Substitutions in a nanobody against a bacterial Rieske domain

The target is a bacterial Rieske domain-containing protein.

Target sequence: MTEFVKAASVSELQPGSVKEVRINGRTLAICNVAGKCFALDNQCAHRGGPLGQGILDGENIECPWHGWRFDVKTGAVGKSANVKVVTYEVKIEGSDILVAI

Starting nanobody (both chains are numbered sequentially): QVQLQESGGGLVQAGGSLRLSCAASAASISDYTMGWYRQAPGKERAAAAAAYIDGRLRAADSVKGRFTISRDNAKNTVYLQMNSLKPEDTAVYYCAAFDPYSSGETYWGQGTQVTVSS

Predicted structure:
């Protein structure tokens, strides 16, 4: 039963920025990469650090604890790793950033 | 529990520079990943720079090449050198400490205002 839920307003999230959002008991990291938004689980796959408080570097979000880097499109750590975080489908409707959960 | 106090904010003209300081007490910053965050009017707080516990230094794309984080463990202080300032850098700047060995704990300073006039 997946449906799109408003996570944030576009005006809240500048290009090159990331924010933590709590939706229905989940915490997500919402990333704005040059005007395109991506959503990932907030919990870093390493030790649970908050990705939404991390550094966005191009198409990678970097955990603020140990600097693990996750591809915002796929949630993966590196190309060959089986370690990843869950990603969520995002769409923009008007000024709203919506996430399918 | 580490306590953080920022200083060095103020009013500066576009193109100018400022150096922010974050003095820590009650714990050593060598035990934390340290970061600088900023909150512009009407925006969410966003990361600007990080100094990881392993010594790596990072700046967000929006400030890369202009802002440099550094830490001085002996002085228990973290710095943010901000060069080539723009009006869009106007924000309250916060120092943060992340405990990478304990889940869920982030410690924040009170913030220092930086205003960049055109």
């Amino acid at each position: 039963m997946t449906e799109f839920v408003k996570a944030a307003s576009v005006s809240e999230l500048q290009p090159g920025s990331v924010k933590e959002v709590r939706i229905n008991g989940r915490t997500l990291a919402i990333c704005n990469v040059a005007g395109k938004c991506f959503a990932l689980d907030n919990q870093c796959a390493h030790r649970g650090g908050p990705l939404g408080q991390g550094i966005l570097d191009g198409e990678n979000i970097e955990c603020p604890w140990h600097g693990w880097r996750f591809d915002v499109k796929t949630g993966a750590v590196g190309k060959s790793a089986n370690v990843k975080v869950v990603t969520y489908e995002v769409k923009i409707e008007g000024s709203d950033i919506l996430v399918a959960i | 529990q580490v306590q953080l106090q920022e200083s060095g904010g103020g009013l500066v003209q576009a193109g100018g520079s400022l150096r922010l300081s974050c003095a820590a007490s009650a714990a050593s910053i060598s035990d934390y990943t340290m970061g600088w965050y900023r909150q512009a009017p009407g925006k969410e707080r966003a990361a600007a720079a990080a100094a990881y516990i392993d010594g790596r230094l990072r700046a967000a794309d929006s400030v890369k090449g202009r802002f440099t984080i550094s830490r001085d463990n002996a002085k228990n202080t973290v710095y943010l050198q901000m060069n080539s300032l723009k009006p869009e850098d106007t924000a309250v700047y916060y120092c943060a400490a992340f405990d990478p060995y304990s889940s869920g704990e982030t410690y924040w300073g009170q913030g220092t205002q930086v205003t960049v006039s055109s």

All structures and outcomes here are in silico predictions, not measurements.

Step 1. R58Y+P100Q scores far below the starting design, the first parent sequence. In the parent, CDR2 residue R58 forms a salt bridge with target E62, and P100 in CDR3 packs against target W65 and H66. The variant has no reliable pose. Tyrosine cannot replace the charge and glutamine brings a polar group to an aromatic surface, so either could be responsible.

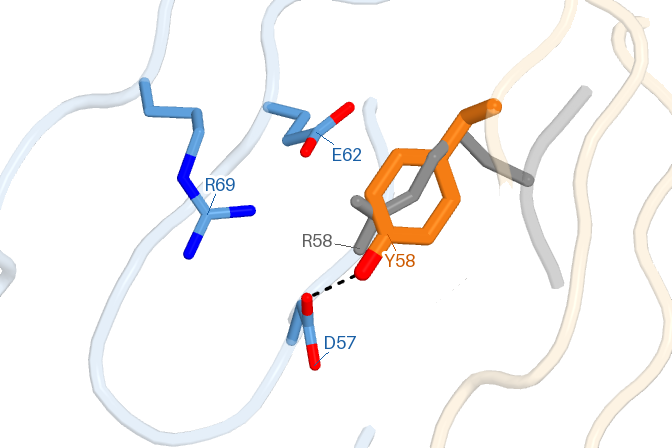
R58Y near target D57, E62 and R69, with the old side chain gray, the new one orange and target residues blue. These views use one predicted model apiece and draw its polar contacts as dashes; some don't hold up in repeat predictions, and the text doesn't count them.

Step 2. Y52N+S102T is predicted to weaken binding greatly. Y52 in CDR2 hydrogen bonds to target E62 and the C63 backbone, and lies against E62 and the P64 to G67 stretch. S102 in CDR3 has no steady contact. The variant cannot be placed with confidence, probably because asparagine is too small to cover the tyrosine's site.

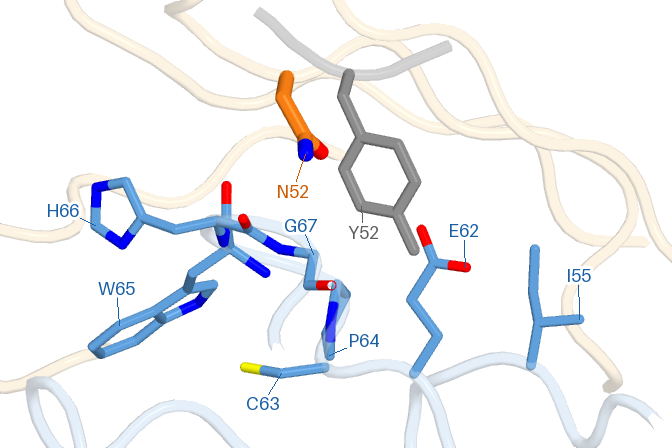
Y52N beside target I55 and E62 to G67.

Step 3. With Y52N+D99I, predicted affinity is much lower, and again no dependable pose emerges. D99 in CDR3 has no lasting contact with the target. The recurrence of Y52N points toward loss of the tyrosine, although D99 might help shape its own loop.

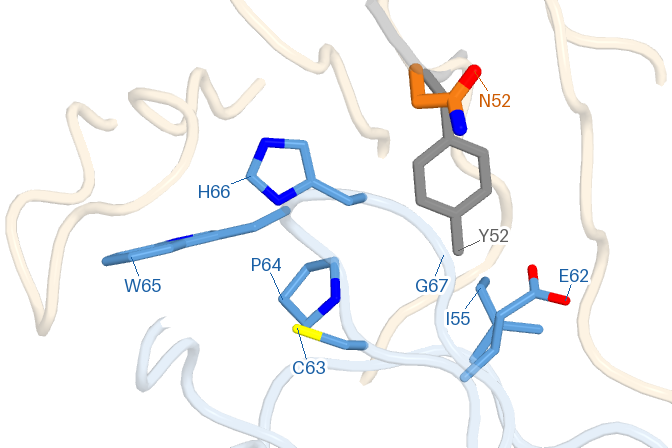
Y52N, laid onto the earlier design's pose, with target I55 and E62 to G67.

Step 4. T33D+S102T is far inferior by the score. T33 in CDR1 hydrogen bonds to the backbone of target W65. A charged aspartate may be costly to bury there, but the variant's placement is uncertain, and S102T has not been cleared of a role.

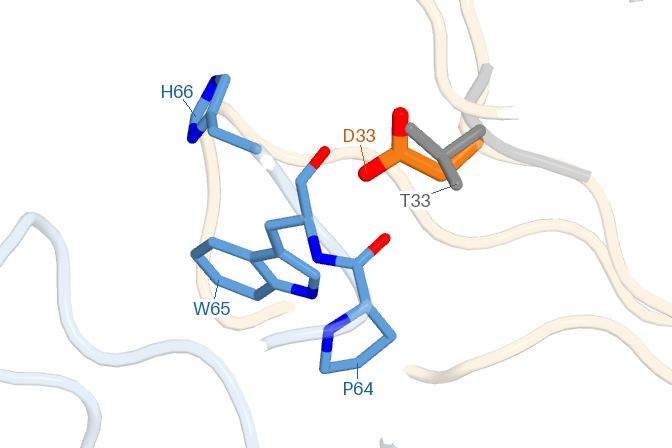
T33D, laid onto the earlier design's pose, with target P64, W65 and H66.

Step 5. F98H+Y101D scores above the parent and becomes the new parent sequence. In CDR3, H98 packs against target Q53, P64 and W65 just as phenylalanine did, offering a smaller, more polar ring. Y101 had no steady contact, while D101 grazes target H66. Elsewhere, binder E44 gains a backbone hydrogen bond with target E12, and binder T106 a hydrogen bond to target Q53. The pair may help the whole nanobody settle, but neither substitution can be credited alone.

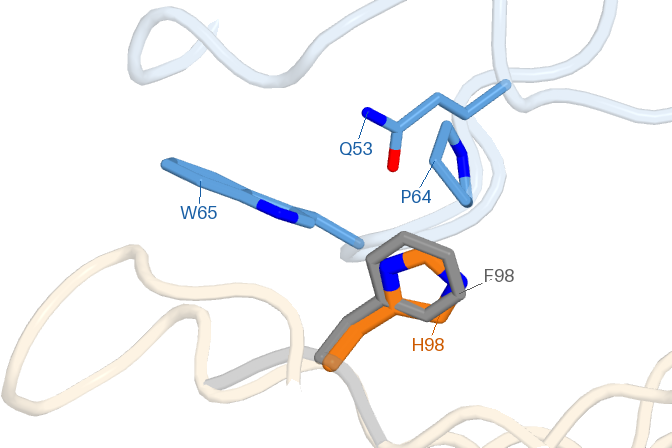
F98H with target Q53, P64 and W65.

Step 6. G104I+T106G, both in CDR3, is predicted to destabilize the complex severely. G104 only brushes target W65, and the larger isoleucine adds no more than a light touch on target P50. G106 loses the threonine's hydrogen bond to target Q53. Binder H98 also stops packing on Q53, and binder Y52 on target E62, suggesting that the disturbance spreads beyond the two sites.

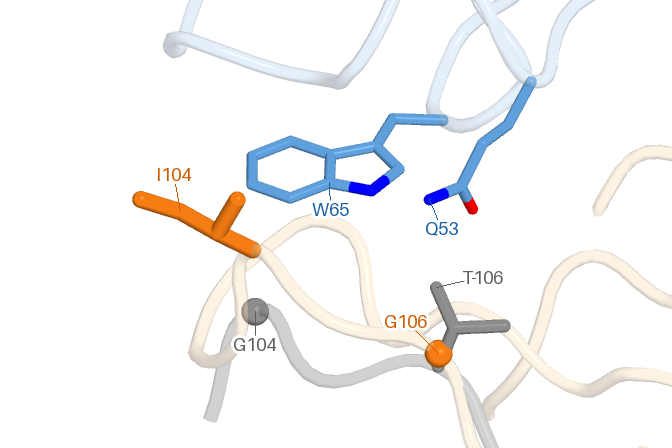
G104I and T106G with target Q53 and W65.

Step 7. Y52D+D101E falls far below the parent in score and yields no trustworthy pose. D101E slightly lengthens a side chain that hardly reaches target H66. Y52D is the likelier cause, since it removes the ring and puts a negative charge near target E62.

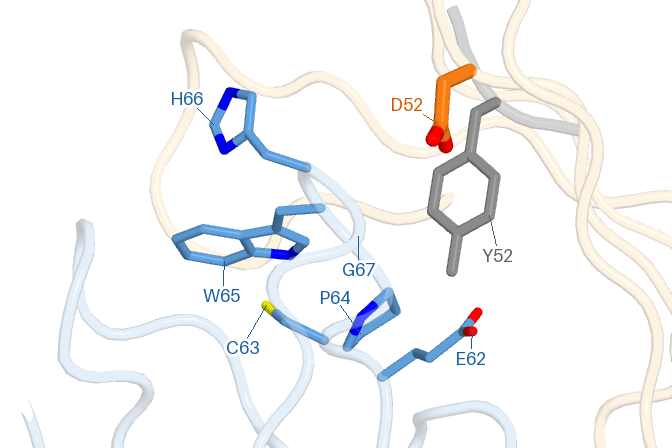
Y52D with target E62 to G67.

Step 8. Predicted affinity is much lower for T33I+R56S. In the parent, T33 and CDR2 residue R56 hydrogen bond to the backbone of target W65 and H66, respectively. Isoleucine has no hydroxyl, and serine lacks the reach of arginine. Both bonds are plausibly lost, though the model finds no clear pose to confirm it.

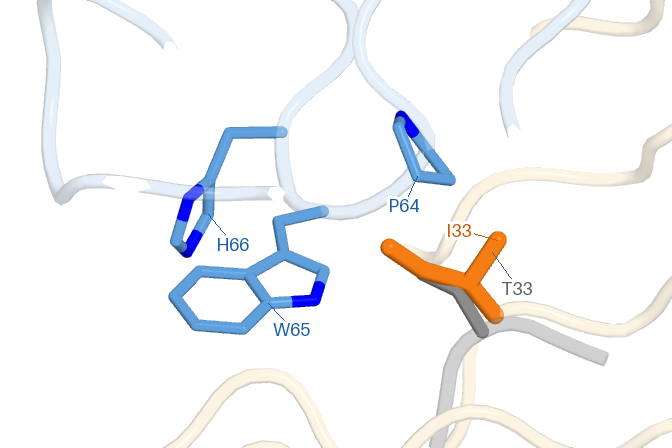
T33I with target P64, W65 and H66.

Step 9. Y52G+R56L is predicted to weaken binding sharply, and its docking is unresolved. Glycine removes the side chain that spans target E62, P64, W65 and G67, while the leucine side chain cannot hydrogen bond to the target H66 backbone. Two CDR2 contacts are at stake together, so their costs cannot be separated.

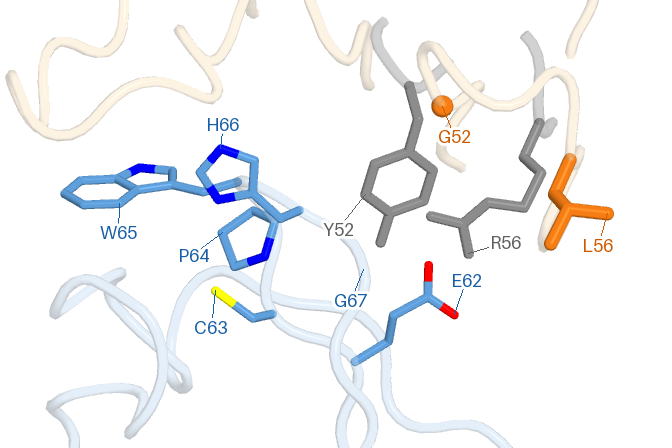
Y52G and R56L with target E62 to G67.

Step 10. By the score, Y52R+H98F is far inferior, with no convincing pose. H98F restores a residue that packed on target Q53, P64 and W65 in the starting design, so suspicion falls mainly on Y52R. Arginine could in principle pair with target E62, yet charge seems a poor replacement for the broad ring and well-placed hydroxyl of tyrosine.

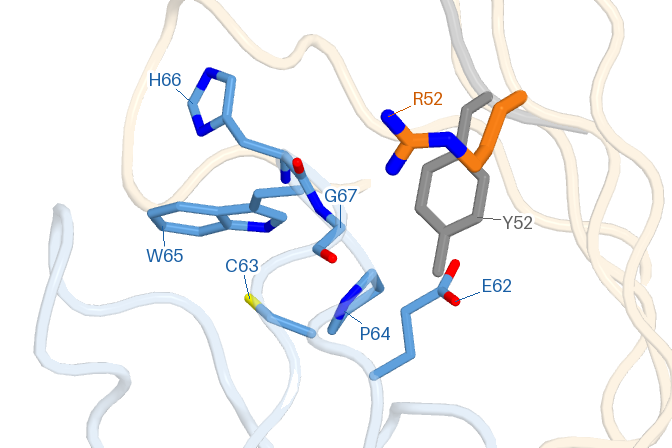
Y52R with target E62 to G67.

Step 11. R56K+T106S scores below the parent. K56 gives up the arginine's hydrogen bond to the target H66 backbone and only skims target E62 and G67. S106 loses the hydrogen bond to target Q53, and binder H98 no longer packs there. Both substitutions are conservative, which suggests that these contacts depend on geometry as well as chemical class.

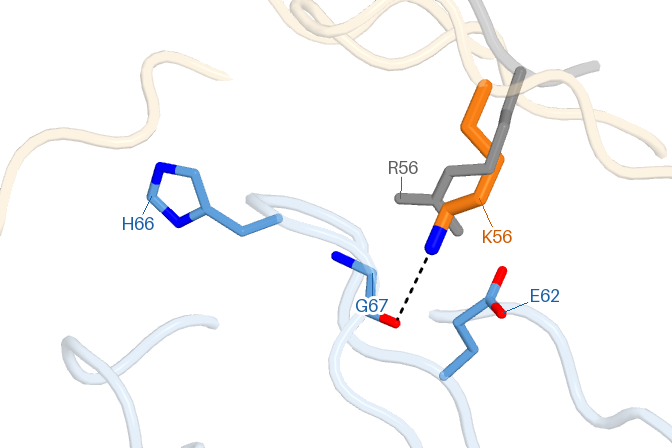
R56K with target E62, H66 and G67.

Step 12. P100I+D101S scores about level with the parent, which is retained. I100 packs against target W65 and H66 as proline did, while S101 loses the aspartate's faint contact with H66. Position 100 apparently accepts another nonpolar side chain, unless opposing effects cancel.

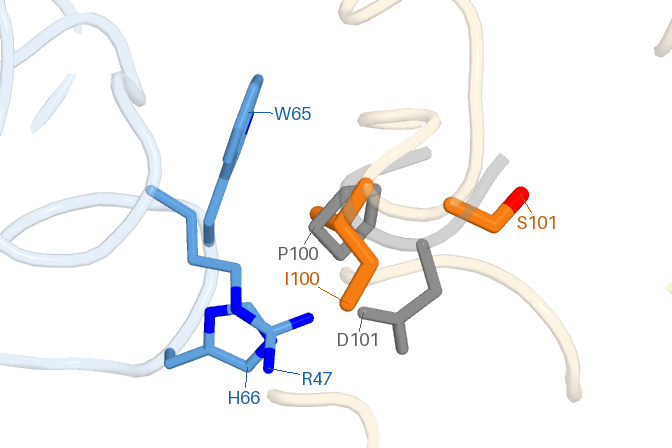
P100I and D101S with target R47, W65 and H66.

Step 13. T33Y+G104W is predicted to destabilize the complex greatly. Both binder positions lie by target W65, where T33 bonds to the backbone and G104 makes glancing contact. Two large aromatic groups probably crowd this region, but the pose is too uncertain to show a clash.

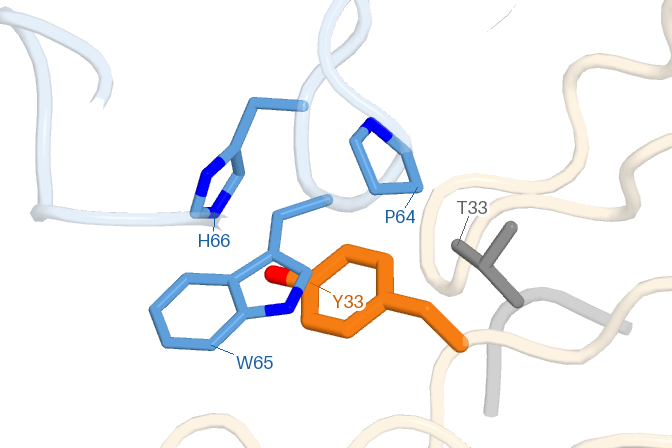
T33Y with target P64, W65 and H66.

Step 14. A50L+P100V has higher predicted affinity and is carried forward as the parent sequence. In CDR2, A50 packed only on target I55, whereas L50 also reaches target P64. V100 keeps the proline's packing on target W65 and H66. The gain comes despite losing the backbone hydrogen bond between binder E44 and target E12. Fuller hydrophobic coverage by leucine is a reasonable explanation, though valine may contribute.

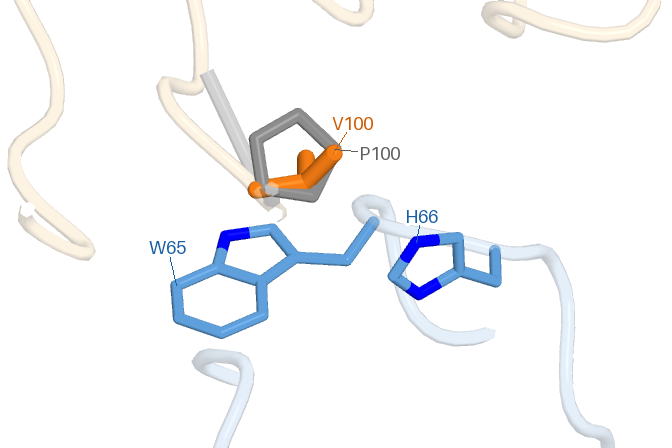
P100V with target W65 and H66.

Step 15. R56K+T106D is inferior to the parent by the score. K56 now forms a salt bridge with target E62, at the expense of the hydrogen bond to the target H66 backbone. T106 only grazes target Q53 in this parent, and D106 makes only marginal contacts with target P50, Q53 and W65. As in step 11, the lost backbone bond may matter, but position 106 changes both times too.

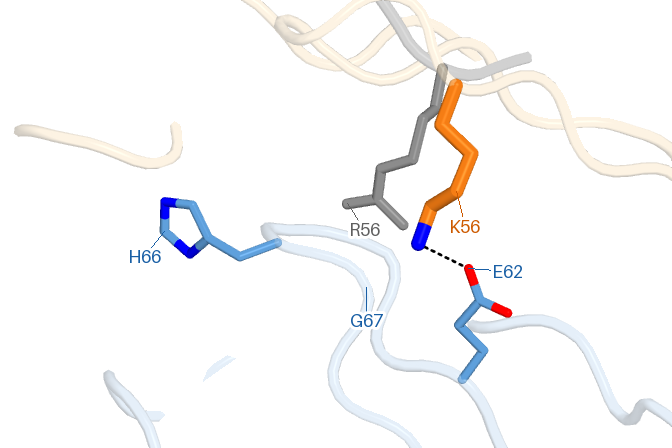
R56K with target E62, H66 and G67.

Step 16. T33S+S103G is predicted to strengthen binding, and the variant becomes the parent sequence. T33 bonded to the target W65 backbone, while S33 bonds to the target P64 backbone and packs on W65. In CDR3, S103 had no steady contact and G103 brushes W65. Binder A47 now packs on target I55 and binder E44 regains its backbone bond with target E12, although binder D101 loses a hydrogen bond it had formed with target H66. Trimming the two side chains may allow a closer fit.

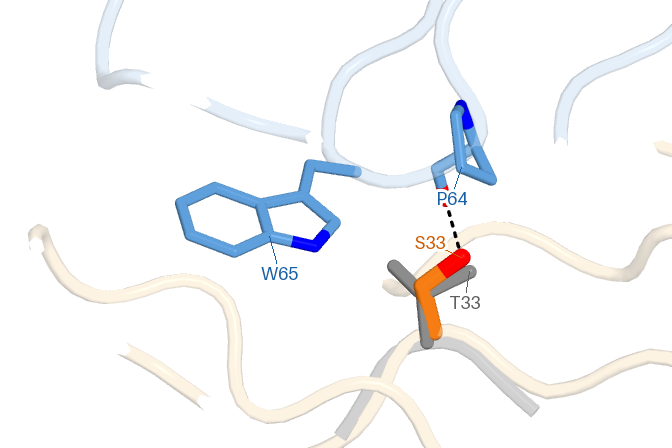
T33S with target P64 and W65.

Step 17. L50V+G104S lowers predicted affinity. V50 still packs on target I55 but, like the original alanine, misses target P64. S104 touches target W65 as lightly as glycine did. The result agrees with a benefit from leucine's reach, although losing the flexibility of glycine could also count.

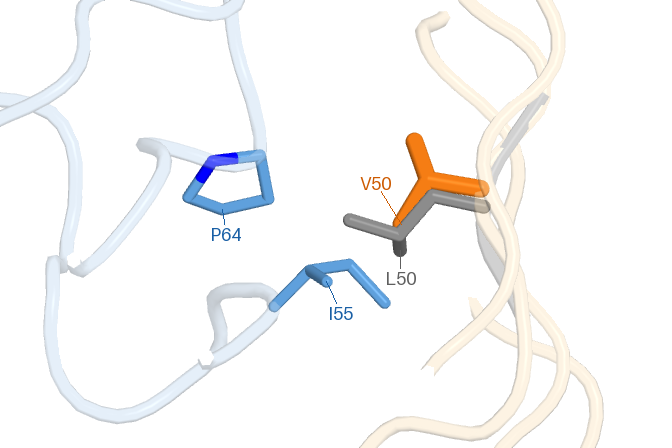
L50V with target I55 and P64.

Step 18. S33K+R58T scores far below the parent and has no credible pose. A long, charged lysine replaces the small serine that fits against target P64 and W65, and threonine cannot keep the arginine's salt bridge with target E62. Either change could explain the drop.

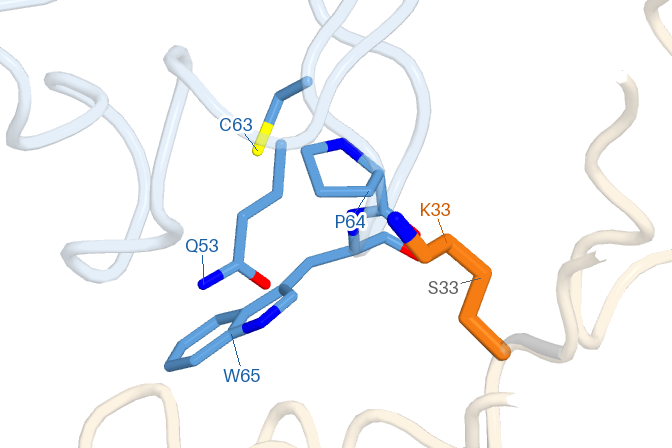
S33K, laid onto the earlier design's pose, with target Q53, C63, P64 and W65.

The best design overall comes from step 16 and carries T33S+A50L+F98H+P100V+Y101D+S103G. It scores far above the starting design, and its interface is predicted with confidence.

Final sequence: QVQLQESGGGLVQAGGSLRLSCAASAASISDYSMGWYRQAPGKERAAAALAYIDGRLRAADSVKGRFTISRDNAKNTVYLQMNSLKPEDTAVYYCAAHDVDSGGETYWGQGTQVTVSS

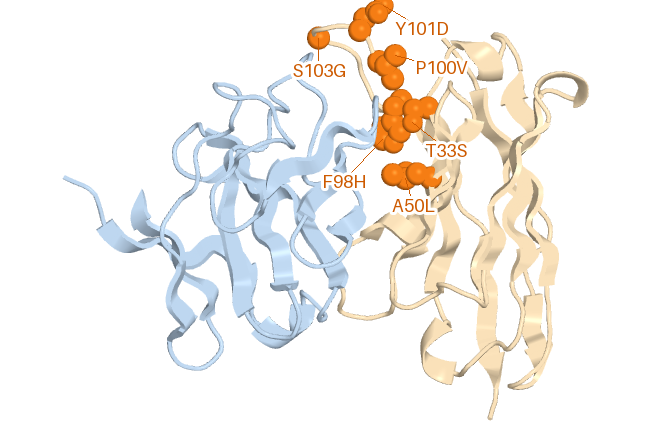
The final complex, with the target pale blue, the binder pale orange and side chains that differ from the start as orange spheres.

The predictions favor a binder that closely covers target E62 to G67, along with neighboring Q53 and I55. In CDR2, they favor tyrosine at 52 for packing and hydrogen bonding, arginine at 56 for the target H66 backbone, arginine at 58 for target E62, and leucine at 50 to span target I55 and P64. Around target W65, they favor a small hydroxyl side chain at binder position 33, a ring such as histidine at 98, a compact nonpolar residue at 100, and glycine at 103 and 104. Binder T106 supplies a hydrogen bond to target Q53.

The framework extends the interface through binder Y37 at target Q53, K43 at target S11, E12 and Q14, and salt bridges from E44 and K64 to target K19 and D57. These positions were never varied, so their importance is untested.

The changes to avoid are replacing Y52, giving up either CDR2 arginine, adding bulk or charge at 33, enlarging G104, and shortening L50. Because every step combines two substitutions, these preferences are inferences, firmest where a pattern repeats, as it does at 33, 52 and 56.